# Fitting a minibinder to the side of a helical bundle

A hydrophobic patch surrounded by charges poses an awkward chemical problem. A binder has to cover the nonpolar side chains while also accommodating acids and bases that are comfortable in water. Our target, a bacterial four helix bundle protein, presents such a surface, with leucine, isoleucine and valine lying among lysine, arginine, glutamate and aspartate.

Every structure and binding outcome here is a computer prediction, and none has been measured in an experiment.

The target sequence: MTELELKERFKKFSIRIIKMVDSMPDTISGRAIGSQVVRSGTSPAANYRAACLGKSEKDFLNKLKMVEEELDETSHWLEVIMETGMLPENRVKPLYTECLELLKIIISSIVSTRKHLDCIK

The starting design, a 74-residue minibinder: SEEEEEREFLEYLTRLLAKVMGKDGGPELAKKFAKKFNKLIEEGKYKEAEELFDEVLEEYEKNGSKEALEKIAQ

Folding the sequences together gives this model.
């Protein structure tokens, strides 16, 4: 998977998060959780783009760790949304599955980036 | 030291993948993964841990939690 392909995949993920949040209930908890998950779920795209524009491989690795943290937080909020029943599980589960796939990709990228850093030391 | 940095990085990776495995394949898979890798790391077998981590991650991405658990059991 190329950097361009992954950037596009994060962008699509961000759009799906935004559309999901627009469907959340207009309640205190719906608004509060919606605000958190829209931030955490759209930040990976921005941070990955920033990682690709970074000046060093060490900066790239650090930014990948930030992407992992935001995806992990997003997975938590998606679990809470499903477990509270704020949205039907069948509408949230595909997005949750994609979030976990992106997490696995980012973990793999963290590993390969660290290996490259070790090689050039 | 470089050895301490490698140990800390492997521990970090173990926690990250165990968390994803727990969410995707259930807590038993995550527990087995973490136990095996932490044991290798505690014993200072960092190359073995890294190689097994790579194999498990590749298998998990390709074939899912059942095949990854089988790798861990070997």
């Amino acid at each position: 998977m190329t950097e361009l392909e992954l950037k596009e995949r994060f962008k699509k993920f961000s759009i799906r998060i935004i559309k999901m949040v627009d469907s959340m209930p207009d309640t205190i908890s719906g608004r509060a959780i919606g605000s958190q998950v829209v931030r955490s779920g759209t930040s990976p795209a921005a941070n990955y783009r920033a990682a690709c524009l970074g000046k060093s491989e060490k900066d790239f690795l650090n930014k990948l760790k930030m992407v992992e943290e935001e995806l992990d937080e997003t997975s938590h909020w998606l679990e809470v949304i499903m477990e509270t029943g704020m949205l039907p599980e069948n509408r949230v589960k595909p997005l949750y599955t994609e979030c976990l796939e992106l997490l696995k990709i980012i973990i793999s990228s963290i590993v390969s980036t660290r290996k490259h850093l070790d090689c050039i030391k | 030291s470089e050895e301490e940095e490698e140990r800390e990085f492997l521990e970090y990776l173990t926690r990250l993948l165990a968390k994803v495995m727990g969410k995707d394949g259930g807590p038993e898979l995550a527990k087995k993964f973490a136990k095996k890798f932490n044991k290798l790391i505690e014993e200072g077998k960092y190359k073995e841990a890294e190689e097994l981590f790579d194999e498990v991650l590749e298998e998990y991405e390709k074939n899912g939690s059942k095949e990854a658990l089988e790798k861990i059991a070997q």

The binder meets the target with its first and third helices. On helix 1, F9, L13, L16 and V20 cover a nonpolar strip that includes the target's L103, I107, I110 and V111, while K19 and K23 reach acidic residues beside it. Helix 3 adds packing from F53, L57 and Y60. Each mutant is made from the best design so far and compared with it.

## Helix 1 and the target's charged rim

The first mutant is F9M+Y12F. The binder's F9 rests against the target's I110 and R114, and its Y12 lies against K65. This pair of mutations tends to worsen predicted binding.

M9 reaches the target's K65 and R114 but leaves I110, and F12 only grazes E68. Elsewhere, binder L13 loses its contact with target V111. A flexible methionine may fill the space less well than a ring, but the missing tyrosine hydroxyl could also matter.

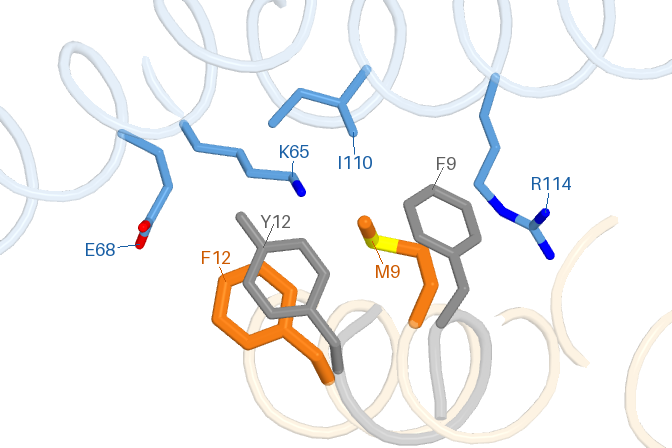
F9M+Y12F near target K65, E68, I110 and R114, with old side chains in gray, new ones in orange and target residues in blue. The close-ups each come from a single predicted structure, whose polar contacts are dashed; a bond that most other predictions lack is treated as absent in the text.

F9Q changes only the phenylalanine that lies on target I110 and R114, giving it a polar amide. The predicted consequence is greatly weakened binding. Q9 hardly reaches the target's K65 and I110, and binder L13 and L57 lose their packing on V111 and S108, respectively. Glutamine probably lacks the broad nonpolar face that seats this end of the helix.

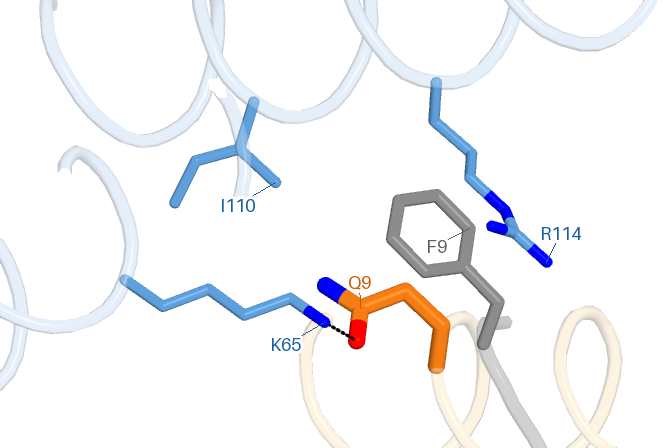
F9Q with target K65, I110 and R114.

Farther along helix 1, K23N replaces a lysine that lies against target S75 and L100 and forms a salt bridge with E79. In our computations, this mutation is predicted to weaken binding severely. N23 keeps only the L100 contact, and the salt bridges from binder K19 to target D72 and from binder D24 to target K104 also disappear. Lysine seems to suit this spot because its long hydrocarbon stem can pack while its charged tip reaches an acid.

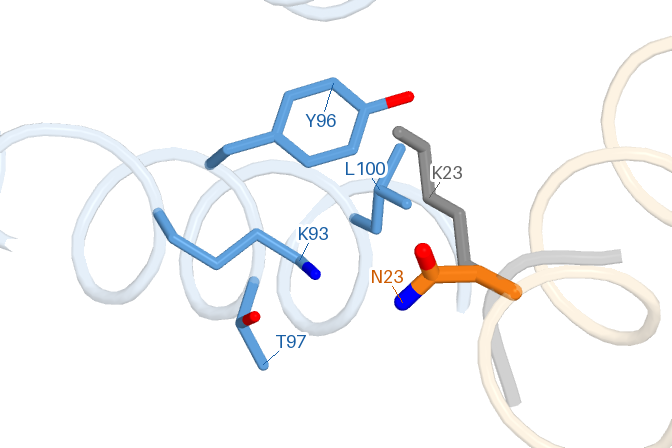
K23N, with the old binder laid onto the new pose, beside target K93, Y96, T97 and L100.

F9Y adds a hydroxyl to the ring that contacts target I110 and R114. The modelled effect on binding is a probable impairment, so the starting design stays in place. Y9 touches the target's K65 and I110 but gives up R114, and binder L13 again parts from V111. Aromatic character alone is apparently insufficient, and the added length or polarity may shift how the ring sits.

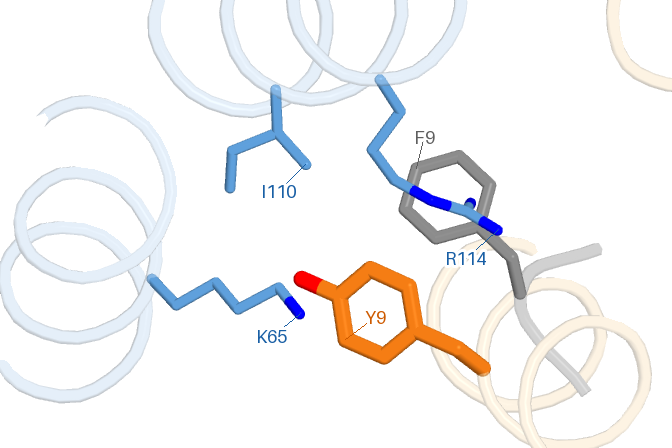
F9Y alongside target K65, I110 and R114.

## Helix 2 and the edges of the interface

K32E reverses a charge on binder helix 2, where the lysine has no lasting contact with the target. The outcome is a predicted gain in binding, and this mutant becomes the best design so far.

E32 makes no lasting contact either, but helix 1 settles differently. Binder F9 picks up target K65, L13 picks up I110, and V20 trades K104 for I107. Binder Y12 loosens from K65, and D24 loses its salt bridge to K104. An indirect effect on the binder's shape or overall charge is plausible, though the contacts do not establish a cause.

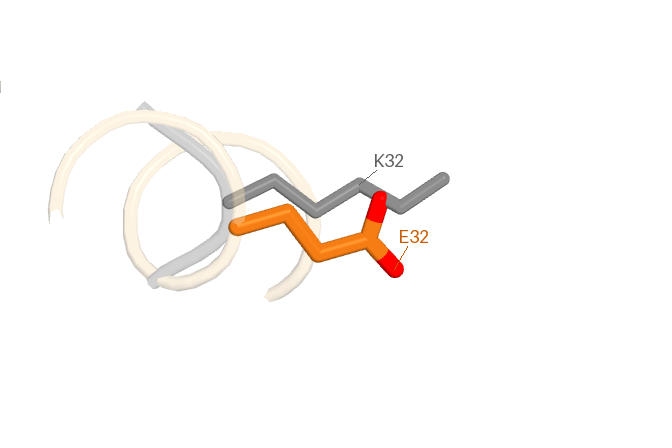
K32E, with no target residue close enough to be drawn.

With K32E carried forward, consider E5L+D24G. Binder E5 only brushes target R114, and D24 now only brushes L100. Together, these mutations are expected to worsen binding sharply.

L5 has no persistent partner, and G24 still skims L100, so the contacts explain little. Glycine may loosen the end of helix 1, or removing acids may reduce attraction to the target's nearby basic residues. Neither mutation can be blamed individually.

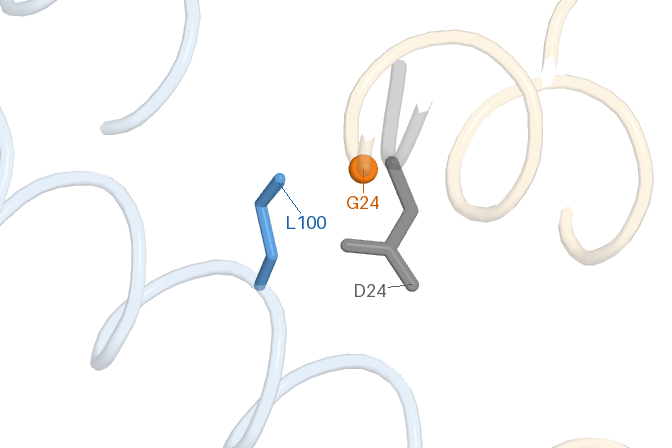
D24G beside target L100.

Y12W+L69I enlarges a binder tyrosine that lightly touches target K65 and E68, and alters a helix 4 leucine with no regular target contact. The computed consequence is much weaker binding.

W12 lies against the target's K65 and I110, while binder F9 loses K65 and L13 loses I110. The salt bridge from binder D24 to target K104 returns. Tryptophan may be displacing its neighbors from useful positions, although I69, still off the interface, could be disturbing the binder's own packing.

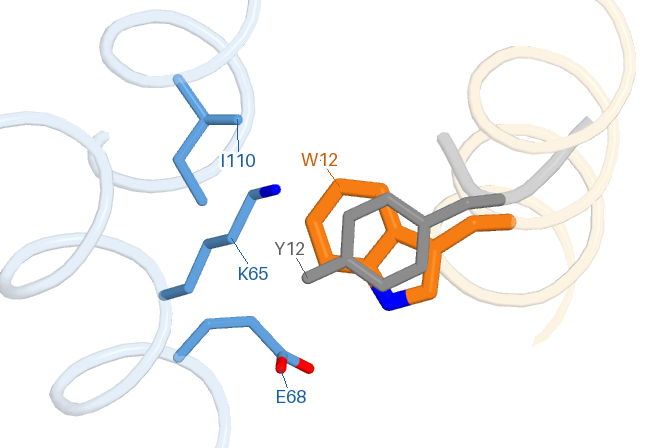
Y12W with target K65, E68 and I110.

K19I puts a branched hydrocarbon in place of the binder lysine that pairs with target D72. Our calculations predict a large drop in binding. I19 makes only glancing contact with D72, and binder V20 slips off I107. A new hydrogen bond from binder Y12 to target E68 does not make up the difference. The likely problem is that isoleucine offers the aspartate neither a positive charge nor a hydrogen bond.

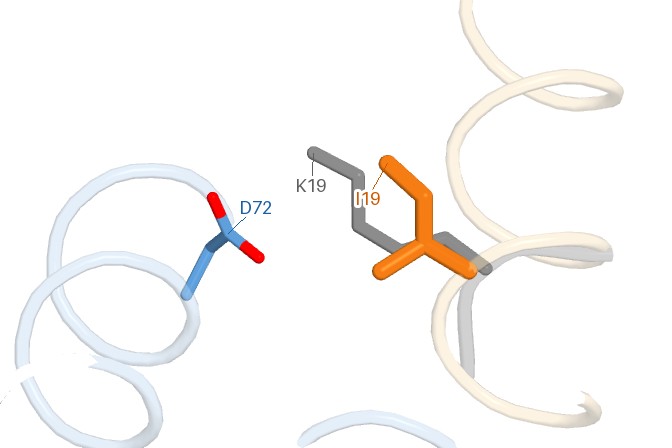
K19I opposite target D72.

## The nonpolar strip

On binder helix 3, L57I moves the branch point of a leucine that, in the best design so far, rests on target V111. The prediction for this swap is a major impairment. I57 contacts S108 instead, and binder F9 and L13 lose K65 and I110, respectively. Binder D24 regains target K104 but also comes close to the like-charged E101. Since leucine and isoleucine are the same size, shape is the likely issue: branching next to the backbone may nudge the helices out of position.

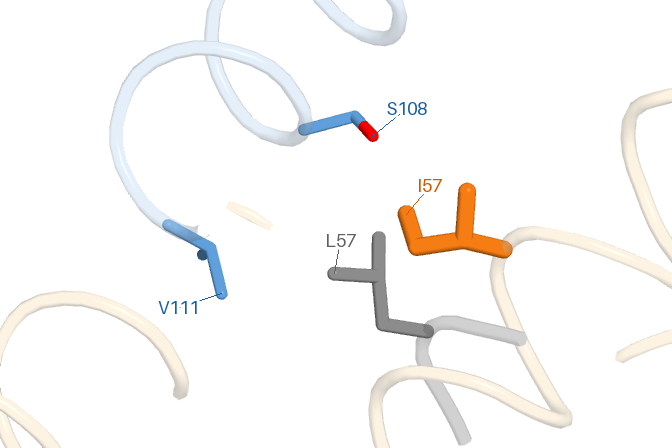
L57I with target S108 and V111.

V20L+E61V changes both contact helices. Binder V20 sits against target L103 and I107, while E61 forms a hydrogen bond with S108. The outcome is a gain in modelled binding, and both mutations join K32E in the best design so far.

L20 keeps the valine's partners and extends to the target's L100 and K104. V61 gives up the hydrogen bond and leans on K104. Fuller coverage of the nonpolar strip is an appealing explanation, and leucine also favors helices more than valine does. Because the mutations arrive together, however, the credit belongs to the pair.

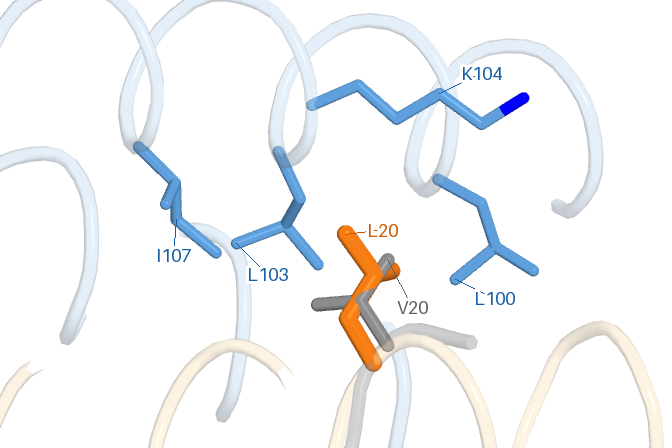
V20L among target L100, L103, K104 and I107.

Now consider F9D, which puts an acid where the binder's ring touches target K65, I110 and R114. It tends to worsen computed binding. D9 forms a salt bridge with K65 and stays against R114, but loses I110. Charge pairing probably repays only part of the lost nonpolar packing. Like methionine, glutamine and tyrosine, aspartate fails to reproduce phenylalanine's simultaneous hold on I110 and R114.

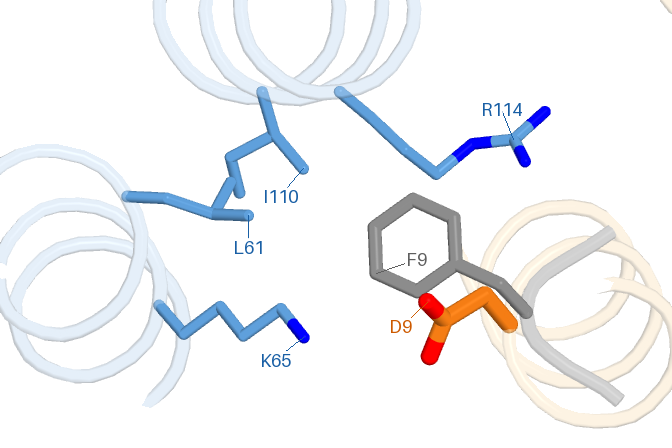
F9D with target L61, K65, I110 and R114.

## The binder's tail and charged surface

A73I enlarges an alanine near the end of binder helix 4 that has no sustained contact with the target. The predicted consequence is strengthened binding, so A73I is carried forward. I73 also stays off the target, and no contacts are gained or lost elsewhere. Better packing within the binder is possible, but the interface offers no explanation.

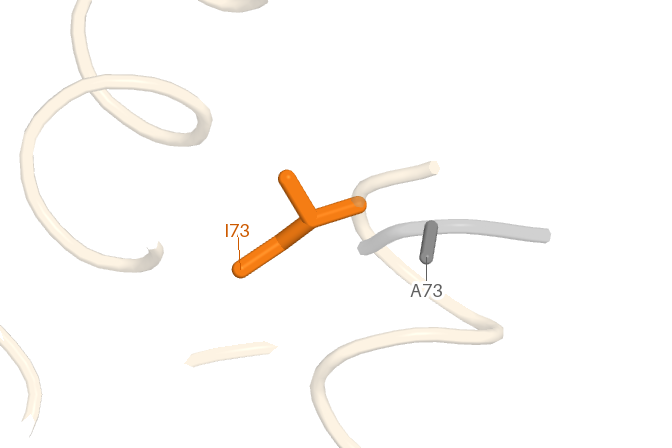
A73I, with the old binder laid onto the new pose and no target residue near enough to be drawn.

K19R exchanges one base for another where the binder's lysine both packs and forms a salt bridge with target D72. In our computations, it leaves binding about the same, and the lysine is retained. R19 preserves the salt bridge. Set beside K19I, this suggests that a positive charge within reach of D72 matters more than which side chain delivers it.

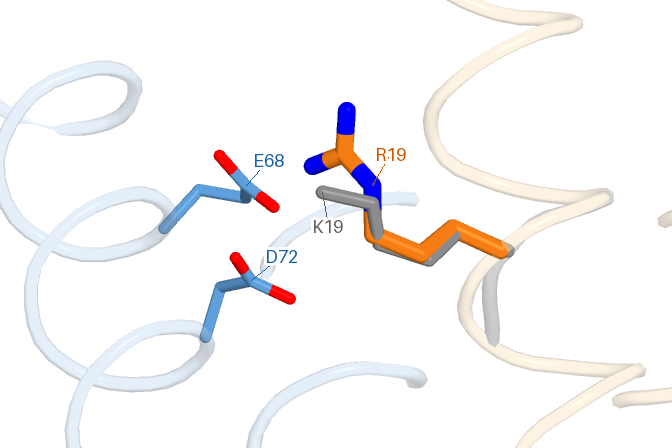
K19R near target E68 and D72.

E55K reverses a charge on binder helix 3, at a glutamate with no stable target partner. For predicted binding, it is a probable wash, and it is not kept. K55 finds no partner either, which may explain the tolerance. Comparison with K32E shows that charge reversals away from the interface need not all behave alike.

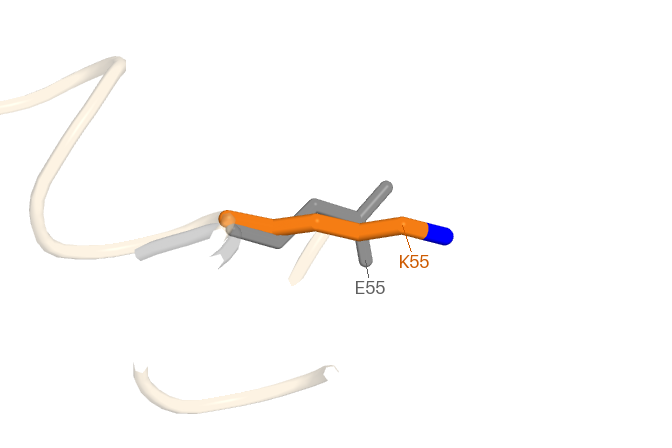
E55K, with no target residue within drawing distance.

## The contact face of helix 1

E6K replaces a binder glutamate that now sits near another negative charge, target D118. The outcome is no real change in predicted binding, and E6 stays. K6 rests against D118 without forming a salt bridge. Removing a repulsion sounds useful, but water may screen these charges at the edge of the site enough that the sign matters little.

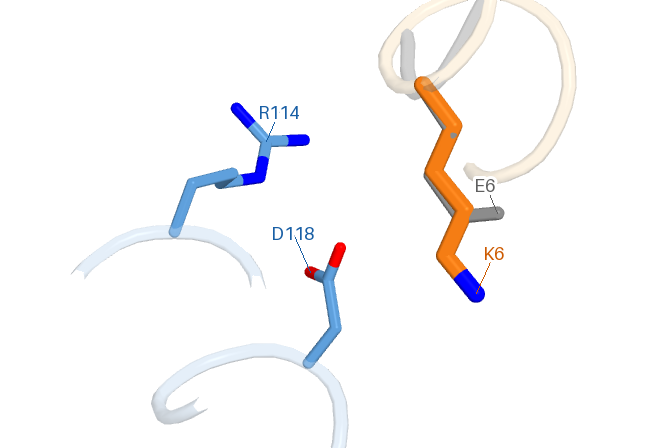
E6K beside target R114 and D118.

Consider L16W, which introduces a bulky ring system where the binder's leucine fits against target E68 and I107. It is expected to worsen binding substantially and is not adopted.

W16 forms a hydrogen bond with the target's E68 and lies along E68, E69 and D72, but no longer covers I107. Binder K23 also loses its packing against S75. The indole appears too large for the leucine's niche and turns toward the acidic rim, where its new contacts seem a poor exchange for nonpolar packing.

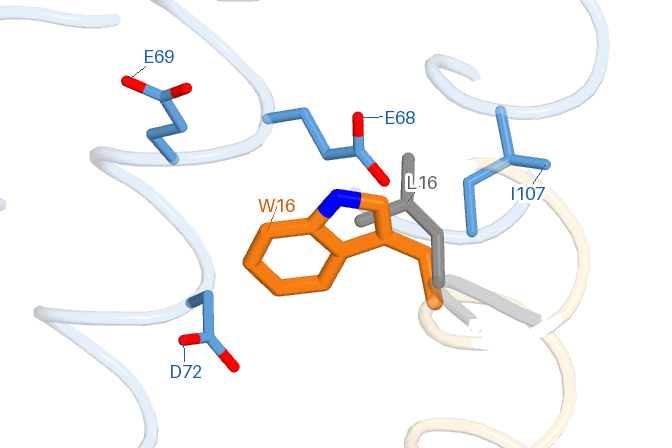
L16W with target E68, E69, D72 and I107.

## The whole interface

The best design overall is K32E+V20L+E61V+A73I, which is predicted to bind far better than the starting design and has a confidently modelled interface.

Its sequence: SEEEEEREFLEYLTRLLAKLMGKDGGPELAKEFAKKFNKLIEEGKYKEAEELFDEVLEEYVKNGSKEALEKIIQ

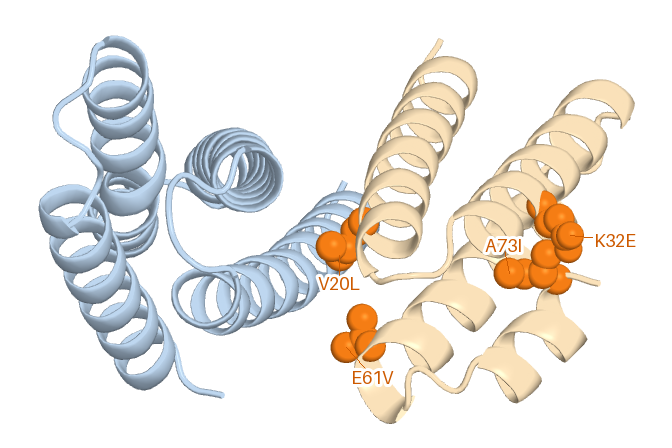
The whole final complex, with the target in pale blue, the binder in pale orange and the side chains that differ from the start as orange spheres.

Against this target, the predictions favor a row of closely fitted nonpolar side chains on binder helix 1. Phenylalanine at position 9 meets the target's L61, K65, I110 and R114, and outperforms every replacement tried. Leucines at 13 and 16 cover target V111 and I107, and leucine at 20, introduced together with valine at 61, spans L100, L103, K104 and I107. Helix 3 supports this row with F53 and L57 on target V111 and Y60 on K104.

Around that core, the predictions favor long, positive side chains facing the target's acids: lysine or arginine at binder position 19 for D72, and lysine at 23 for E79. Binder D24 and D54 pair with target K104 and K115 in the final model, though neither is tested alone. Positions outside the interface deserve attention too, since glutamate at 32 and isoleucine at 73 each improve predicted binding.

The changes to avoid, according to these predictions, are neutral replacements for the lysines at 19 and 23, polar substitutes for F9, isoleucine at 57, and tryptophan at 16 or possibly 12. The modelled site prefers a binder that keeps the nonpolar strip covered and the neighboring acids paired, without crowding either.